# A nanobody on the loops of a C-type lectin domain

The surface covered by this nanobody consisted mostly of loops, with a few strand residues, and mixed charged, polar and hydrophobic side chains. It belonged to a C-type lectin domain-containing protein from Percomorphaceae. All structures and outcomes here were model predictions, so experiments might show otherwise.

Target: MQIFLVILIIESQVNKLYKTCPVGWSFNHSCYLLSERSGSWDAARMDCRNRGADLLVINSPEEQNFLSTITTEVWIGLNDKEQEGMWKWVDGTPLTLTNWGRDQPDNGGEEDCVHLGGDKQKSWNDLWCSSSYQWICEKVP

Starting nanobody: QVQLQESGGGLVQAGGSLRLSCAASGSIPSRYNMTWYRQAPGKQREWVATMYSNGRTSYASSVEGRFTLSRDNAKNTVYLQMNSLKPEDTAVYYCNLETRYGDYWGQGTQVTVSS

Numbering ran sequentially along each chain, without an antibody scheme. Each mutant was compared with the parent sequence, meaning the best design so far.

## The CDR2 loop

The first replacement, N54Y, changed binder Asn54, whose contacts were unknown because the starting nanobody could not be placed reliably on the target. Swapped into the parent sequence, it impaired predicted binding. The mutant's placement was also uncertain, leaving no structural explanation.

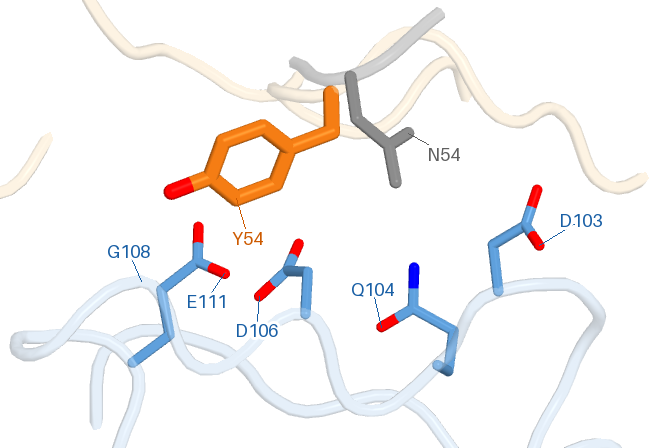
N54Y near target Asp103, Gln104 and Asp106, with the old side chain gray, the new one orange and target residues blue. In every panel, a dashed line is a polar contact in that particular model; the text follows the consensus of the predictions, so the two can differ.

Y52N exchanged binder Tyr52, also without known partners, for a small amide. The prediction placed it below the parent sequence. Again, no trustworthy pose emerged.

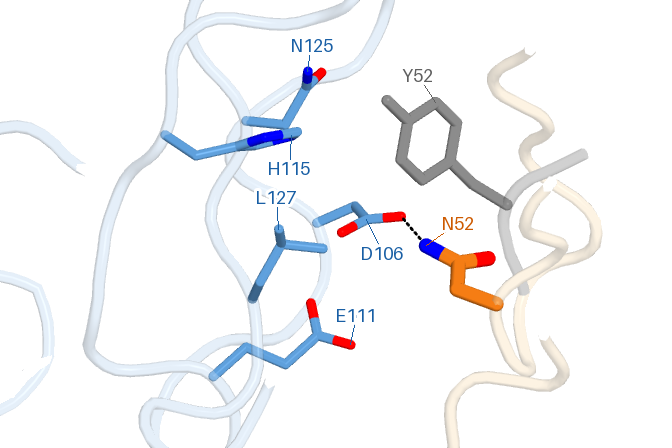
Y52N with target His115, Asn125 and Leu127.

Y52R put a long, positive side chain in place of the same tyrosine. Checked in silico, it looked like a downgrade. Its contacts remained unresolved, but the two results together suggested that the aromatic ring was useful.

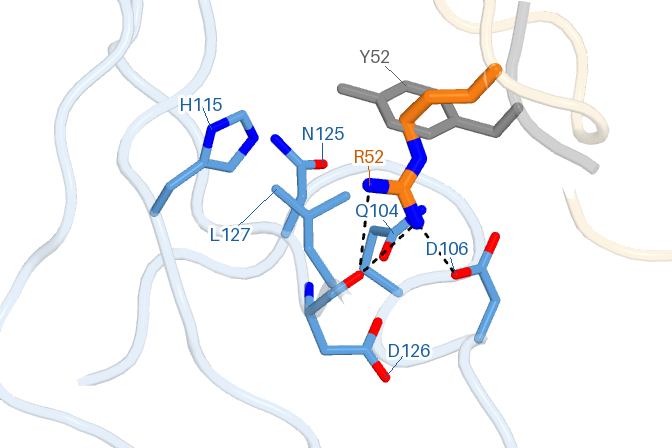
Y52R with target Asp106, His115, Asn125 and Leu127.

## CDR3 and the target around Tyr133

E98K reversed the charge of binder Glu98, which had no assignable contacts. Introduced into the parent sequence, it greatly boosted predicted binding and was carried forward. The complex now had a defined pose, with Lys98 lying against target Leu127, Ser131 and Tyr133 and hydrogen bonding to the backbone of Ser132. No salt bridge appeared, so the gain may have come from these contacts and from removing a negative charge facing a generally acidic surface.

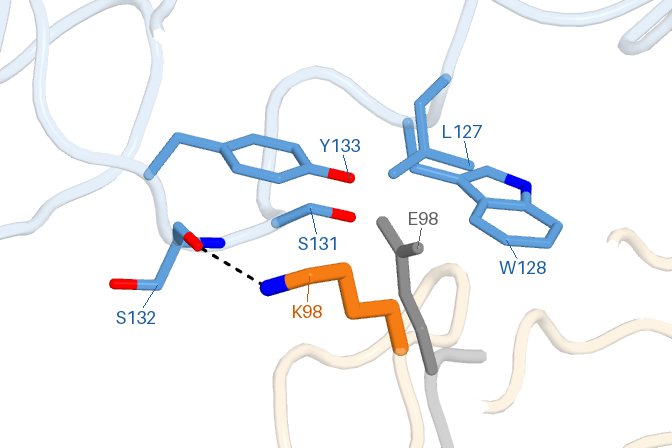
E98K with target Leu127, Ser131, Ser132 and Tyr133.

## The target around Asp106, Trp128 and Ser132

N33Y enlarged CDR1 residue Asn33, which only grazed target Leu127 and Trp128. The calculation put it about level with the parent sequence, and it was not kept. Tyr33 rested on Leu127 and hydrogen bonded to the target's Asp126 backbone, while binder Arg31 gained a salt bridge to target Asp106. Binder Ser61 lost contact with target Lys120, perhaps offsetting these additions.

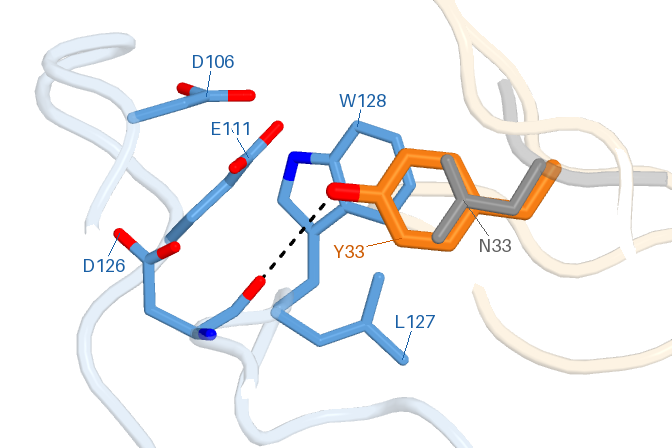
N33Y with target Asp126, Leu127 and Trp128.

N54S shortened binder Asn54, which in this pose hydrogen bonded to target Asp106. In silico it looked like a wash, and asparagine stayed. Serine held no lasting contact, and binder Ser61 again left target Lys120, suggesting that neither lost interaction mattered much.

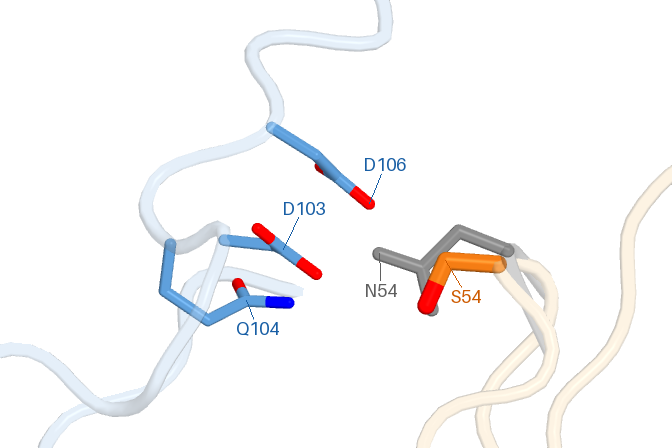
N54S with target Asp103, Gln104 and Asp106.

R31I replaced CDR1 residue Arg31, which leaned on target Trp128 and hydrogen bonded to the backbone of Asp106. In the parent sequence, this change weakened modelled binding. Isoleucine kept only the tryptophan contact, so the missing hydrogen bond, or the missing positive charge beside an acidic loop, probably explained the cost.

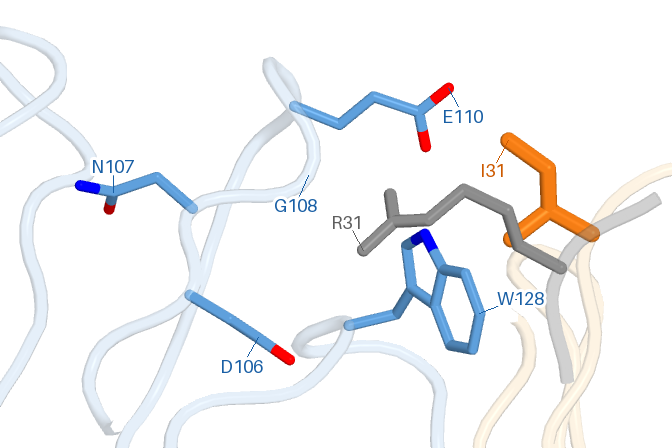
R31I with target Asp106, Glu110 and Trp128.

D103F altered the binder's own Asp103, a CDR3 residue that touched target Ser132 and hydrogen bonded to its backbone. The prediction ranked it below the parent sequence. Phenylalanine preserved the touch but could not supply the bond, and binder Lys98 lost its contacts with target Leu127 and Ser132. A new contact between binder Arg56 and target Gly101 apparently did not compensate.

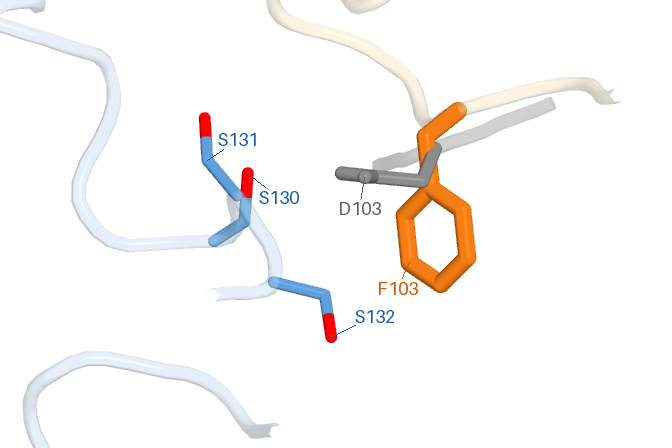
Binder D103F with target Ser130, Ser131 and Ser132.

N33T returned to binder Asn33 and its faint contact with target Leu127 and Trp128. Checked computationally, it looked like an upgrade, and the parent sequence became E98K+N33T. Thr33 touched those residues just as lightly, and the differences lay elsewhere. Binder Tyr52 gained a hydrogen bond to target His115 and contact with Leu127, and binder Ser53 bonded to target Asp106. Meanwhile binder Ser61 and Lys98 released target Lys120 and Leu127, respectively. The compact, neutral threonine may have helped CDR2 settle against the target.

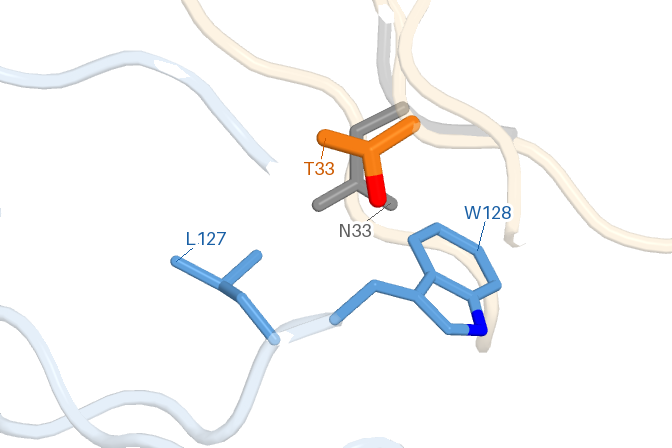
N33T with target Leu127 and Trp128.

## The end of CDR2 and target Asp119

S58H put a ring in place of binder Ser58, which just brushed target Asp119. Swapped into the parent sequence, it severely impaired predicted binding. His58 made only glancing contact with target Asp119 and Ser123. Binder Lys98 regained target Leu127, but binder Tyr52 lost it, and binder Asn54 lost a hydrogen bond to the target's Asp103 backbone. The extra bulk plausibly shifted CDR2.

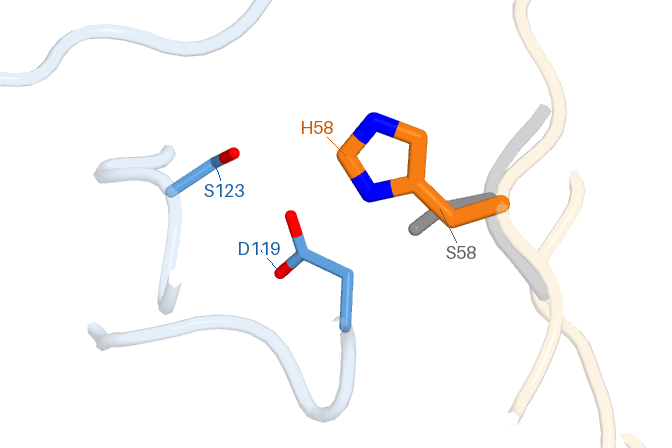
S58H with target Asp119 and Ser123.

Y59V trimmed the neighboring binder Tyr59, which scarcely reached target Asp119. The model placed it roughly level with the parent sequence, so tyrosine remained. Valine was similarly remote, consistent with a position that contributed little to the interface.

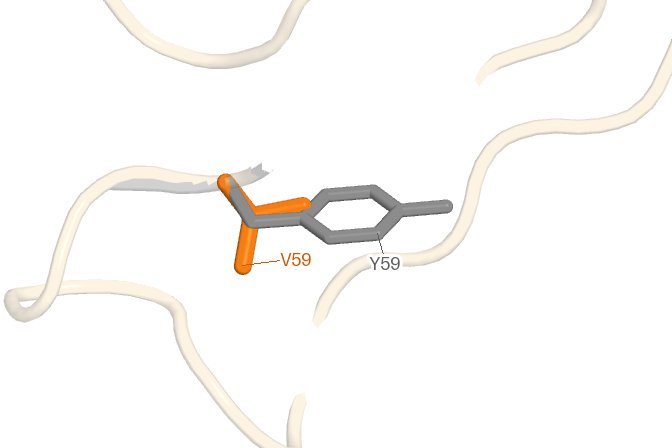
Y59V, with no target residue near enough to be drawn.

## The target's glutamates

T33D introduced an acid at binder Thr33, which lightly touched target Leu127 and Trp128. In silico it looked like a step down. Asp33 pressed against Trp128 but sat near target Glu111. Binder Tyr52, Ser53 and Asn54 lost their respective hydrogen bonds to target His115, Asp106 and Asp103, although binder Arg56 gained contact with target Gln104. Charge repulsion, absent with asparagine, tyrosine or threonine here, probably unsettled CDR2.

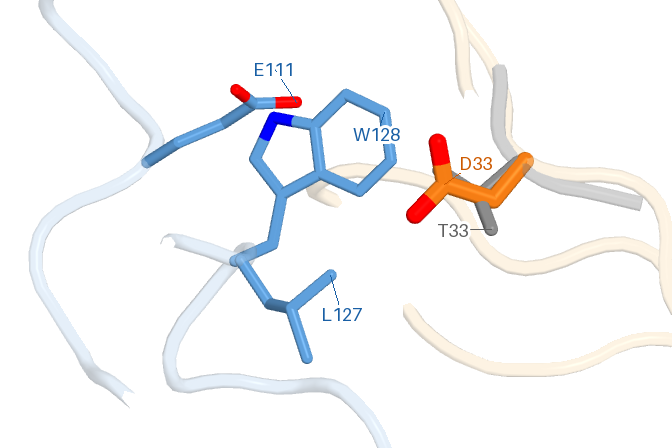
T33D with target Glu111, Leu127 and Trp128.

R100N neutralized CDR3 residue Arg100, which formed a salt bridge with target Glu110 and lay against Trp128. Placed in the parent sequence, it reduced computed binding. Asn100 retained the tryptophan contact and made a backbone hydrogen bond to target Ser130, apparently a poor exchange for the charge pair.

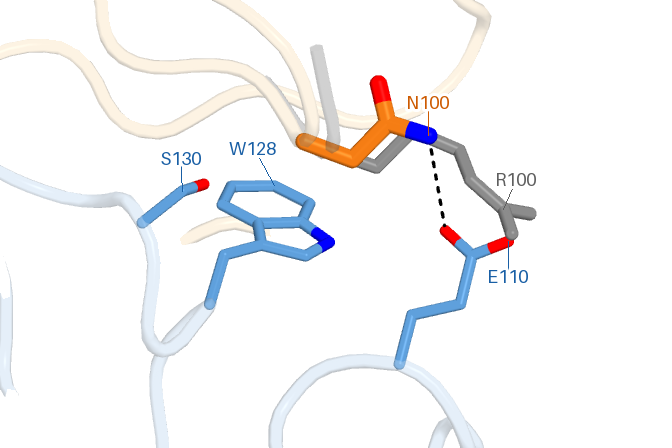
R100N with target Glu110, Trp128 and Ser130.

T35D changed CDR1 residue Thr35, which had marginal contact with target Glu73. The prediction put it far below the parent sequence. Asp35 brought its negative charge close to that glutamate. Binder Thr50 gained a hydrogen bond to Glu73, but binder Tyr37 lost its packing there, and binder Ser53 lost its bond to target Asp106. Repulsion between carboxylates was again the likely cause.

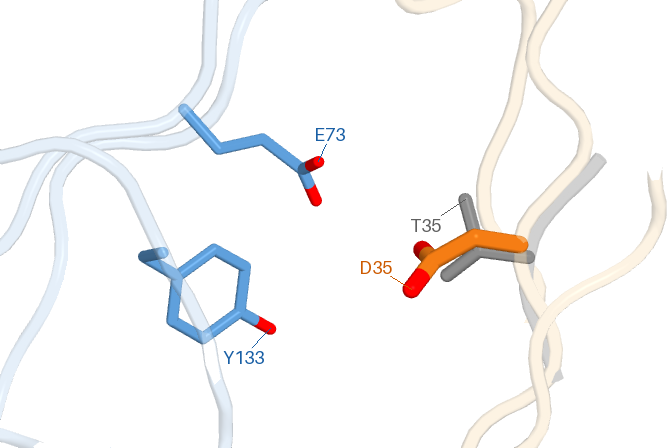
T35D with target Glu73 and Tyr133.

S53K lengthened binder Ser53, which hydrogen bonded to target Asp106 and Glu111. Checked in silico, it made little difference and was not adopted. Lysine formed salt bridges with those acids, lay against target Glu111 and Trp128, and bonded to the backbone of Asp126, while binder Asn54 lost contact with Asp106. The cost of desolvating and ordering a flexible, charged side chain may have cancelled the gains.

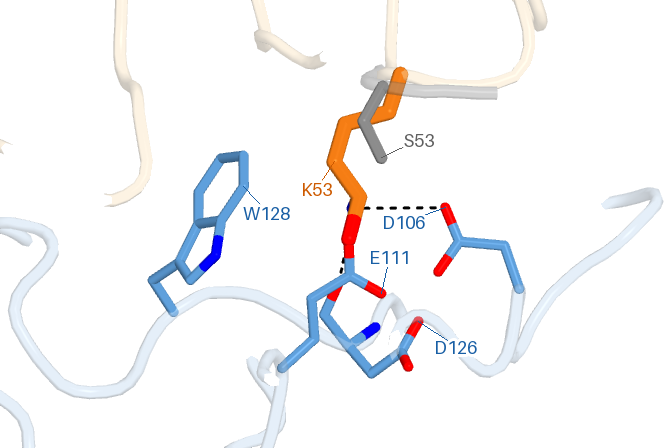
S53K with target Asp106, Glu111, Asp126 and Trp128.

## The whole interface

The best design was E98K+N33T. It was predicted to bind far better than the start, with moderate confidence in its modelled interface.

Final nanobody: QVQLQESGGGLVQAGGSLRLSCAASGSIPSRYTMTWYRQAPGKQREWVATMYSNGRTSYASSVEGRFTLSRDNAKNTVYLQMNSLKPEDTAVYYCNLKTRYGDYWGQGTQVTVSS

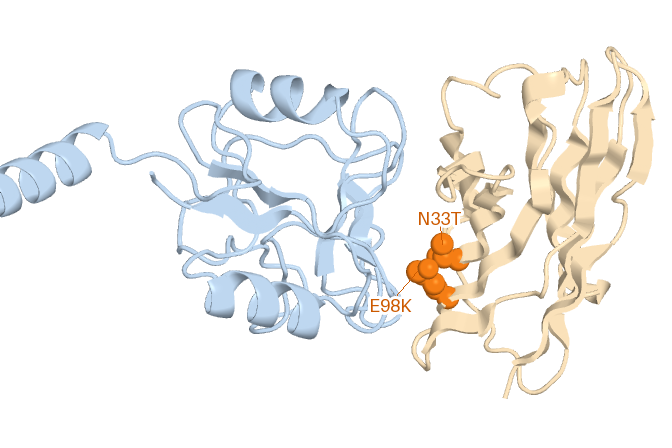
The final complex, with the target pale blue, the binder pale orange and the side chains of E98K+N33T as orange spheres.

In CDR3, the predictions favored Lys98 against target Ser131 and Tyr133, Arg100 paired with target Glu110, and the binder's Asp103 bonded to the backbone of target Ser132. In CDR1, they favored Arg31 beside target Trp128 and a small, neutral threonine at position 33.

In CDR2, the preferred design kept aromatic Tyr52 against target His115, Asn125 and Leu127. Binder position 53 accepted serine or lysine, position 54 asparagine or serine, and position 59 tyrosine or valine. Binder Arg56 engaged target Gly101, Arg102 and Asn125, and framework Tyr37 and Trp47 met target Glu73, but these positions were never varied.

The predictions disfavored acids at binder positions 33, 35 and 98, histidine in place of the small Ser58, and loss of either Arg31 or Arg100. Overall, they favored a binder that met this target's acidic loops with neutral hydrogen bond donors or positive side chains and left CDR2 seated against the strands.